Reading mutations at a nanobody–recombinase interface

The starting design is a 114-residue nanobody that lies against a mostly helical surface of its target, using all three binding loops (CDRs) and part of its framework. The target is a resolvase/invertase-type recombinase catalytic domain-containing protein from a Deltaproteobacteria bacterium, possibly just one domain of it. All structures and binding outcomes here are computed, and none has been tested by experiment.

Target sequence: METKKLRVAIFSRLYSKDNLPIPRQKERLREEVWSRGYEIVAEFWEEDLPPDLPLEERRELKRFMTAVWNNALNIDGVFIIDFENLSLISRKEYLNLMIFFEQNDIMVITREGIYCPDEWMAGLSF

Starting nanobody: QVQLQESGGGLVQAGGSLRLSCAASGSDLSGFAMGWYRQAPGKQREFVAISYFEVTAYAGSVKGRFTISRDNAKNTVYLQMNSLEPEDTAVYYCNVKMKKERYWGQGTQVTVSA

Predicted structure:
């Protein structure tokens, strides 16, 4: 009996000033996702972006959202390191992005846990 | 049930401008992504633009010439089309995606003459 792997995209901000070179950072994240038994179907990397860019200026994040909107990806979830790695400039932007994922049935997978759409919508601050 | 009604299409000379409107009824769509697609005769329907809160994105062929915007109080999305070219000739469709279900308008014809 074949079990279907979850299909995920990776989104992460990466920094070349880290001791680990960017290609090695990507490789480590891929290995982490594979070790969880997921299938990686797309990767979206923001390399050395300045902090505090508004969401409208985040080219890779917008490319991901557009691909989800167009049904160009057939994914169950997005893997991110954590919510701080998203580096959005305001709570409003975080809320809007999370609502977008909920509206498209995208699980948010982090190192700390898996946040299903129904689950985190129930846990969000009012 | 969500219903979408496009308007503003027509015949325009190359280099001209048009503004399309898409009025929504049956539900408040302010929290959902809305977009425009187009279909030229004999071609597949293609993405034009998406608006979601403060985020917008465009197909490469229209970037810099078209602008999507929204008026949530009127439950309406707009597409401002400038510097129109004959290859922009198509039926333009408004749509919204709610969860995995997509709702479409009937379309409005845009014809750009040389």
């Amino acid at each position: 009996m074949e079990t279907k792997k979850l299909r995920v995209a990776i989104f992460s901000r990466l920094y070349s000033k880290d001791n680990l070179p960017i290609p090695r950072q990507k490789e480590r994240l891929r290995e982490e996702v594979w070790s969880r038994g997921y299938e990686i179907v797309a990767e979206f990397w923001e390399e050395d972006l300045p902090p505090d860019l508004p969401l409208e200026e985040r080219r890779e994040l917008k490319r991901f959202m557009t691909a989800v909107w167009n049904n160009a990806l057939n994914i169950d979830g997005v893997f991110i390191i954590d919510f701080e790695n998203l580096s959005l400039i305001s709570r409003k932007e975080y809320l809007n992005l999370m609502i977008f994922f909920e509206q498209n049935d995208i699980m948010v997978i982090t190192r700390e846990g898996i946040y299903c759409p129904d689950e985190w919508m129930a846990g969000l601050s009012f | 049930q969500v219903q979408l009604q496009e308007s503003g299409g027509g015949l325009v000379q190359a280099g001209g401008s048009l503004r399309l409107s898409c009025a929504a009824s049956g539900s408040d769509l302010s929290g959902f992504a809305m977009g425009w697609y187009r279909q030229a005769p004999g071609k597949q329907r293609e993405f034009v633009a998406i608006s979601y809160f403060e985020v917008t994105a465009y197909a490469g062929s229209v970037k810099g010439r078209f602008t999507i915007s929204r008026d949530n109080a009127k439950n309406t999305v707009y597409l401002q089309m400038n510097s129109l070219e004959p290859e922009d000739t198509a039926v333009y469709y408004c749509n919204v995606k709610m969860k995995k279900e997509r709702y479409w308008g009937q379309g409005t014809q845009v014809t750009v003459s040389a």

Positions are numbered sequentially along each chain, without an antibody numbering scheme. The binder's A33, I50, K97 and R102 gather around target W69. In CDR2, Y52 rests on target M65, N96 and F100, while T56 hydrogen-bonds to target E56 and K62. Binder F32 and K99 meet target Q103, and framework residues Y37 and F47 meet target N70. Each candidate is compared with the template, meaning the best design so far.

Is G to N at position 35 expected to keep, gain or lose binding? It is likely to lose binding. In the template, this CDR1 glycine only grazes target W69, and with asparagine the complex has no reliable pose. Glycine has no side chain, so the added amide may lack room. The template stays.

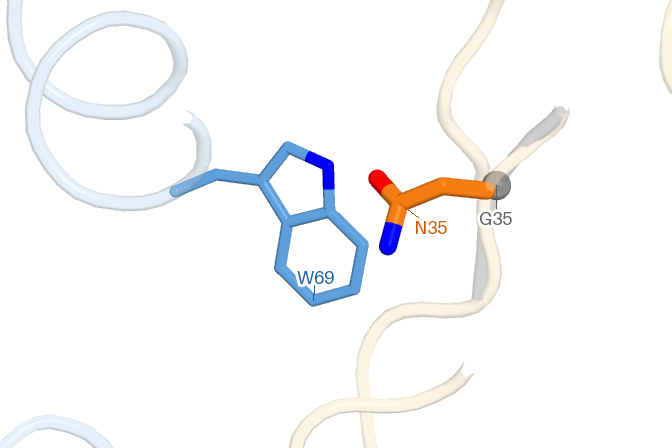
G to N at position 35, overlaid on the template's pose near target W69, with the old side chain gray, the new one orange and target residues blue. Each close-up shows one of several predicted models, with close polar atoms joined by dashes; the text goes by what most predictions agree on, which may be fewer bonds.

Where does Y to L at position 52 belong: stronger binder, weaker binder or no change? It is a weaker binder, by prediction. The tyrosine lies against target M65, N96 and F100 and hydrogen-bonds to the backbone of the last two. The leucine candidate cannot be placed with confidence and is set aside. Leucine is hydrophobic too, but probably lacks the reach, flat ring and hydrogen-bond donor that suit this spot.

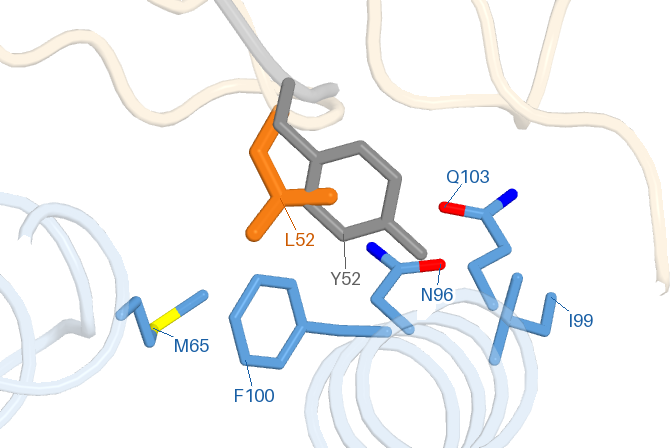
Y to L at position 52, with target M65, N96, I99, F100 and Q103.

What is the expected binding outcome of K to G at position 100? Binding probably improves. The CDR3 lysine rests against target D105, whereas glycine only brushes target Q103 and D105. The contacts alone do not explain the gain, though glycine may let the loop adopt a more comfortable backbone shape. This candidate becomes the template.

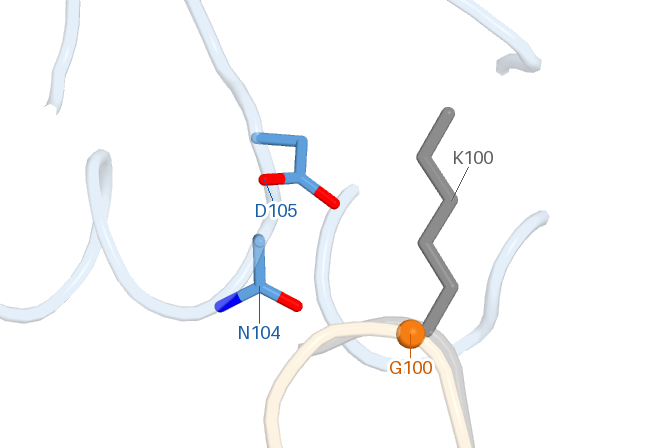
K to G at position 100, with target N104 and D105.

Does Y to R at position 52 make a stronger or a weaker binder than the template? It is predicted to be much weaker. The tyrosine's contacts with target M65, N96 and F100 give way to an uncertain pose. Arginine is long and can donate hydrogen bonds, but its charge is probably costly against methionine and phenylalanine. Tyrosine stays.

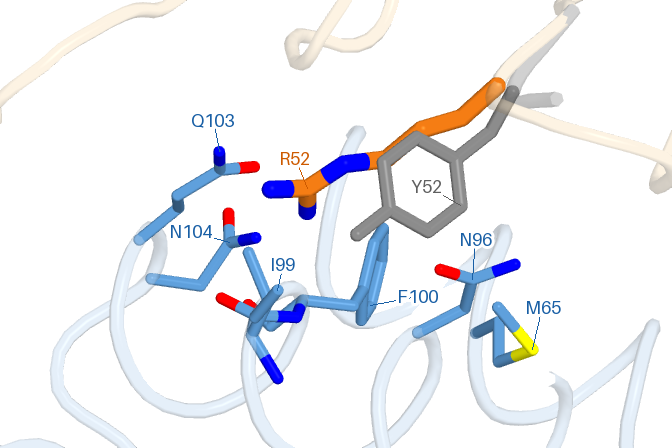
Y to R at position 52, overlaid on the template's pose near target M65, N96 and F100.

Would dropping the candidate with A to T at position 33 and K to Q at position 97 mean missing a better binder? No, drop it; predicted binding declines sharply. Both original residues touch target W69, and the lysine also hydrogen-bonds to target N71 and N104. No dependable pose emerges for the pair. Threonine adds a branch and glutamine removes charge and reach, so either could be responsible.

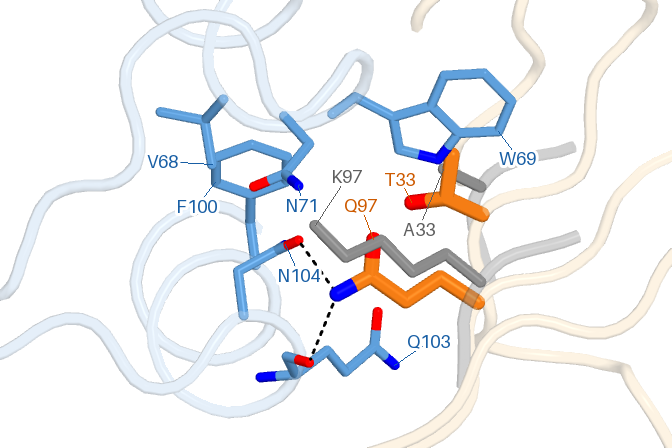
A to T at position 33 and K to Q at position 97, with target W69, N71, F100 and N104.

Should we expect T to S at position 56 to keep, gain or lose binding? It is likely to keep it. Serine preserves the backbone hydrogen bonds to target E56 and K62. The threonine side chain's bond to target E56 disappears, as does binder Y52's packing against target N96. The backbone seems to matter most at this position, and the template is unchanged.

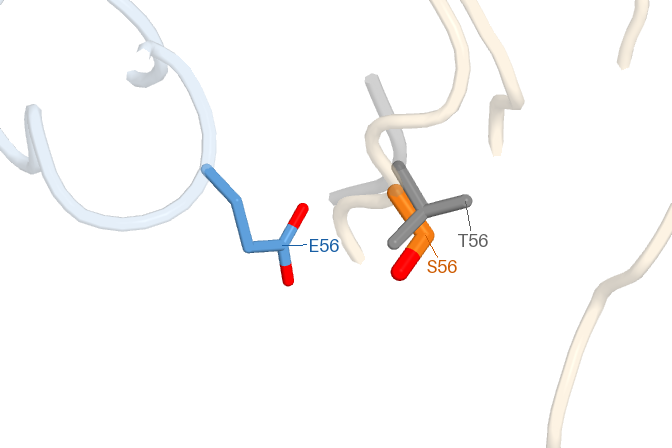
T to S at position 56, with target E56.

Is A to M at position 33 a stronger binder, a weaker binder or no change? The prediction is a far weaker binder. Alanine's methyl group sits against target W69, and the methionine candidate has no trustworthy pose. Methionine often suits aromatic neighbors, so size is the likelier problem. This also fits the earlier loss with threonine, although that mutation was not made alone. Alanine stays.

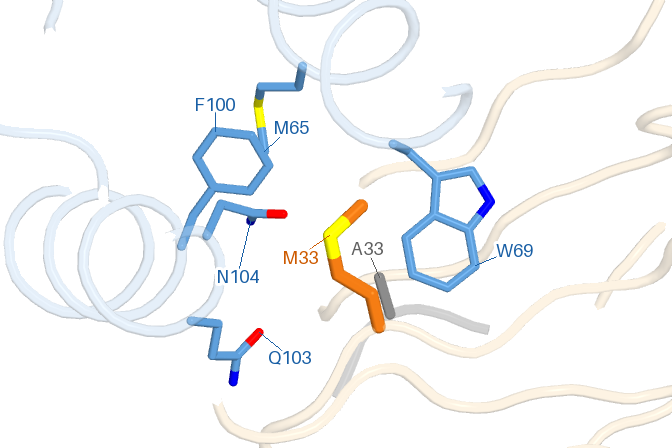
A to M at position 33, with target M65, W69, F100, Q103 and N104.

What binding outcome is expected from F to W at position 53 together with R to K at position 102? Binding is probably greatly diminished. In the template, the phenylalanine leans on target N96 and the arginine hydrogen-bonds to the backbone of target W69. The candidate cannot be positioned reliably and is discarded. A bulkier ring or a shorter basic side chain could each disturb the fit, and the pair cannot tell us which.

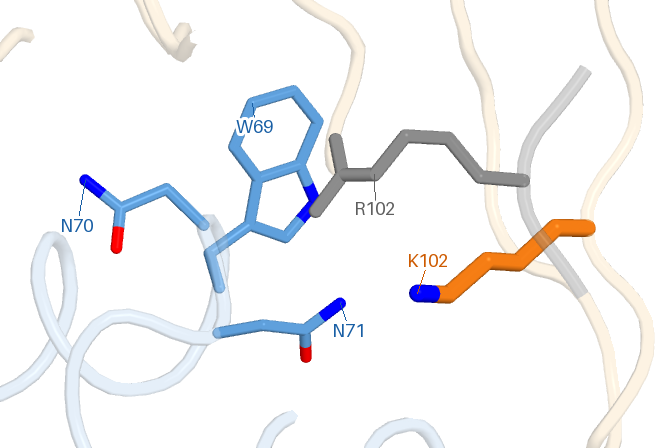
R to K at position 102, with target W69, N70 and N71.

Which better describes F to Y at position 32, stronger than the template or weaker? It is much stronger, as modeled. The ring keeps its contact with target Q103 and now reaches target I99. Binder A33 gains packing against target F100 and a backbone hydrogen bond to target Q103, and binder K97 bonds to the backbone of target W69. Two hydrogen bonds are lost, from binder G31 to target Q103 and from binder Y52 to target F100.

The new hydroxyl has no hydrogen bond of its own to the target, so the benefit probably comes from CDR1 settling more snugly. This candidate becomes the template.

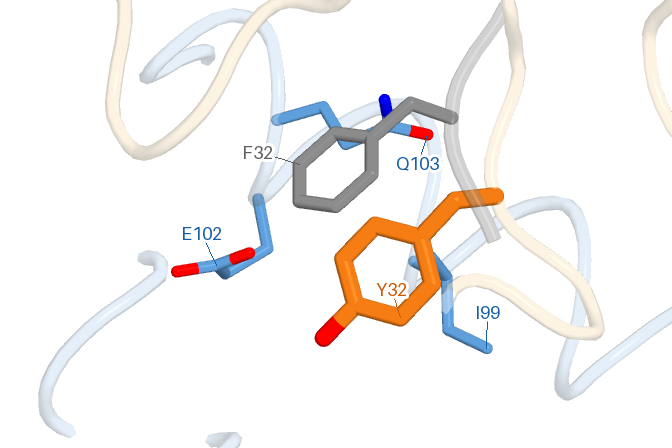
F to Y at position 32, with target I99, E102 and Q103.

If we drop the candidate with G to K at position 35 and Y to W at position 52, do we miss a better binder? No; its predicted binding falls steeply. The template's glycine skims target W69 and its tyrosine lies on target M65 and F100, but the pair yields no credible pose. The earlier asparagine result casts suspicion on lysine at 35, although this candidate cannot separate the two mutations. The template stays.

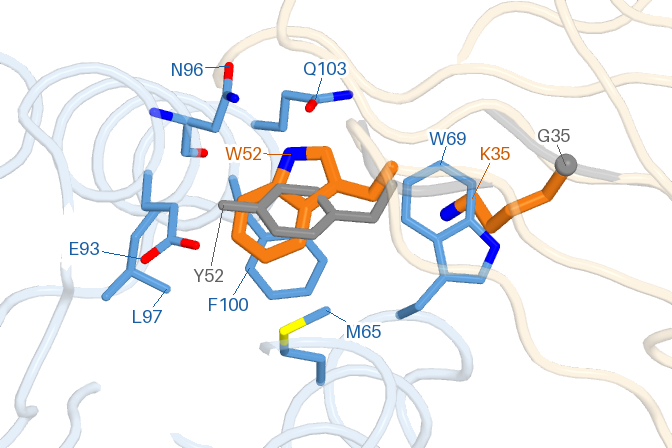
G to K at position 35 and Y to W at position 52, overlaid on the template's pose near target M65, W69 and F100.

Are Y to W at position 52 and A to D at position 57 together expected to keep, gain or lose binding? They are likely to gain binding. Tryptophan retains target M65 and F100, adds target L55 and L97, and hydrogen-bonds to the backbone of target N96. Where alanine hardly reached target T66, aspartate hydrogen-bonds to it and lies against target K62, whose charge is complementary. Binder F53 also gains contact with target E93.

Both mutations enter the template, and neither can take the credit alone. Since tryptophan can evidently fit at 52, lysine at 35 looks the likelier cause of the previous loss.

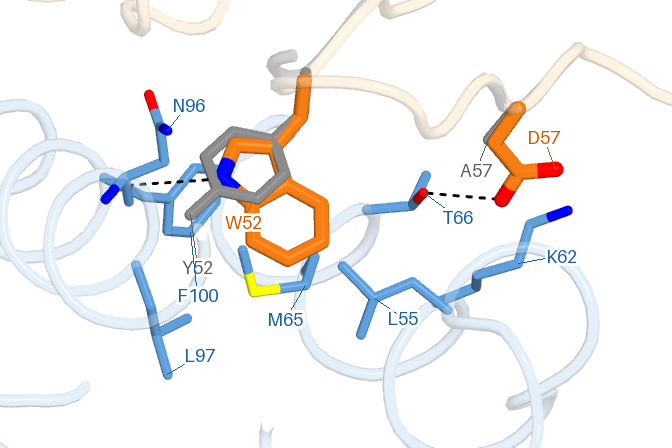
Y to W at position 52 and A to D at position 57, with target L55, K62, M65, T66, N96, L97 and F100.

How would you sort F to Y at position 53 with K to A at position 97: stronger, weaker or no change? It is a weaker predicted binder. The tyrosine touches the same target residues as phenylalanine: L55, K92, E93 and N96. Alanine still meets target W69 and Q103, but loses the lysine's hydrogen bonds to target N71 and N104 and to the backbone of target V68 and W69.

Binder Y37 picks up contact with target W69, yet the pair is not kept. The missing lysine network is the more plausible cause, though it is not isolated.

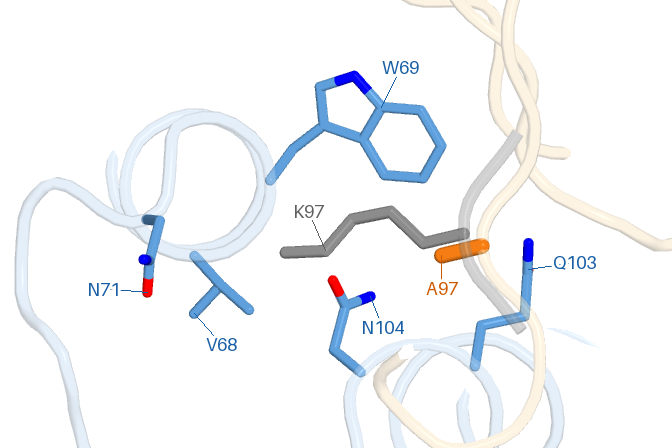
K to A at position 97, with target V68, W69, N71, Q103 and N104.

What is expected of I to L at position 50 combined with G to H at position 100? Binding is probably diminished. Leucine keeps target W69 and adds target T66, and binder Y37 gains contact with target W69. Histidine packs against and hydrogen-bonds to target D105, but glycine's backbone-to-backbone bond with target Q103 is gone. That bond may be worth more than the additions, though the leucine could also be responsible. The template stays.

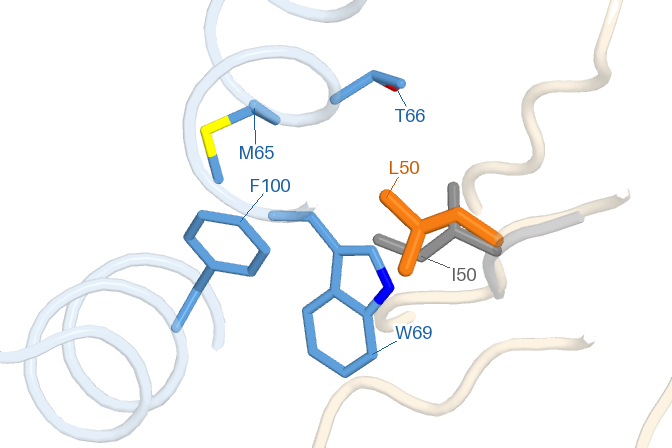
I to L at position 50, with target M65, T66, W69 and F100.

Do M to H at position 98 and G to N at position 100 make a stronger or a weaker binder? Neither; predicted binding is about equivalent. Position 98 stays at the fringe, near target Q103 and now E102. Asparagine keeps the backbone bond to target Q103, hydrogen-bonds to target N71 and touches target N104. Binder K99 and R102 gain bonds to target E102 and N71 respectively, while binder W52 loses its bond to target N96.

The template stays. Asparagine tolerates some of the unusual backbone shapes open to glycine, which may explain why it is accommodated.

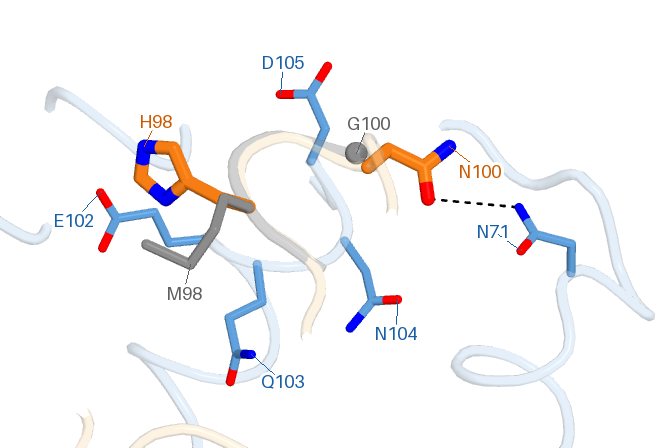
M to H at position 98 and G to N at position 100, with target N71, E102, Q103, N104 and D105.

Would dropping T to S at position 56, now made on the current template, mean missing a better binder? No, it is predicted to bind about the same. Both residues make backbone hydrogen bonds to target E56 and K62, although binder W52 loses its bond to target N96. Threonine's extra methyl again appears to matter little, and the template is kept.

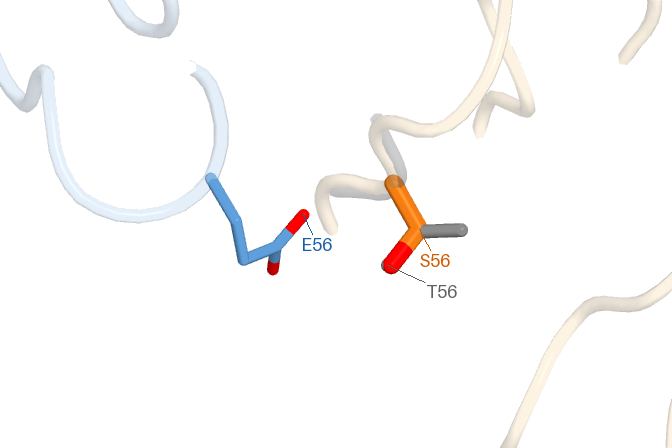
T to S at position 56 on the current template, with target E56.

Is G to L at position 35 expected to keep, gain or lose binding? It is likely to lose a great deal. Leucine presses against target W69, which glycine only skims, and against target N70, and the nanobody shifts. Binder Y32 loses target I99, while binder A33 loses target F100 and its backbone bond to target Q103. Polar, charged and hydrophobic replacements at 35 have all appeared in weaker candidates, which points to a lack of space. Glycine stays.

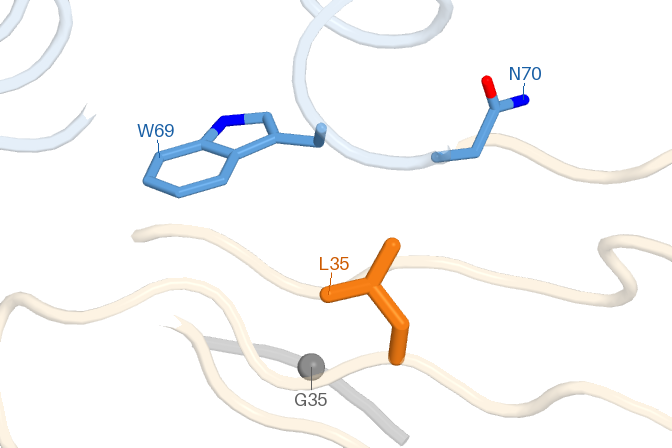
G to L at position 35, with target W69 and N70.

Which bin takes G to F at position 31: stronger binder, weaker binder or no change? No change is predicted. Glycine lies just within reach of target N96 and I99, while phenylalanine settles against target L95 and I99. This edge of CDR1 apparently has room for a ring, but the added packing brings no clear benefit. The template stays.

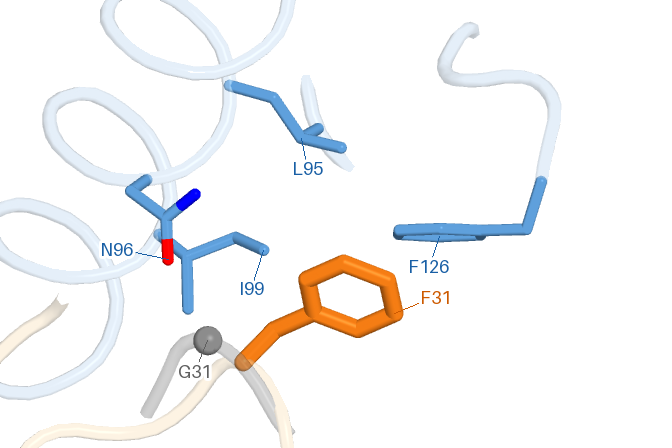
G to F at position 31, with target L95, N96, I99 and F126.

The best design overall carries four mutations: F to Y at position 32, Y to W at position 52, A to D at position 57 and K to G at position 100. It is predicted to bind far better than the starting design, and its interface is modeled with confidence.

Final nanobody: QVQLQESGGGLVQAGGSLRLSCAASGSDLSGYAMGWYRQAPGKQREFVAISWFEVTDYAGSVKGRFTISRDNAKNTVYLQMNSLEPEDTAVYYCNVKMKGERYWGQGTQVTVSA

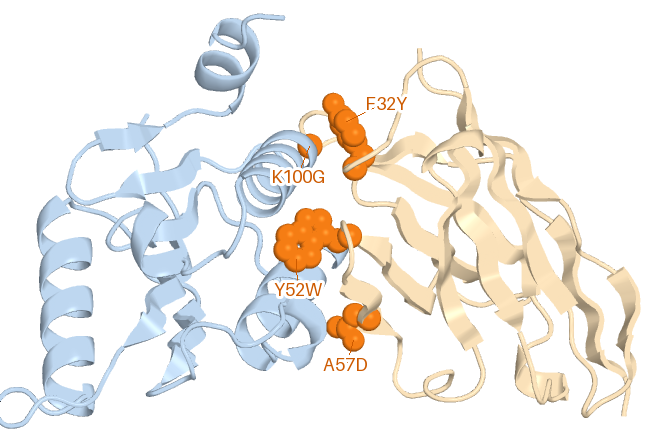
The whole final complex, with the target pale blue, the binder pale orange and the side chains that differ from the start shown as orange spheres.

For this target, the predictions favor aromatic residues at two binder positions: tyrosine at 32, against target I99 and Q103, and a large ring at 52, among target L55, M65, L97 and F100. Tryptophan at 52 does well when paired with aspartate at 57, beside target K62 and T66. Around target W69, they favor small residues, alanine at 33 and glycine at 35, and support keeping lysine at 97 for its hydrogen bonds. Glycine suits position 100, where the backbone meets target Q103, and asparagine appears tolerable there. Binder I50, F53 and R102 are reasonable to retain, although each is changed only as part of a pair.

Position 56 accepts threonine or serine, and position 31 glycine or phenylalanine. The predictions argue against bulk at 33 or 35, against leucine or arginine at 52, and against assuming that an added contact helps without checking what it displaces.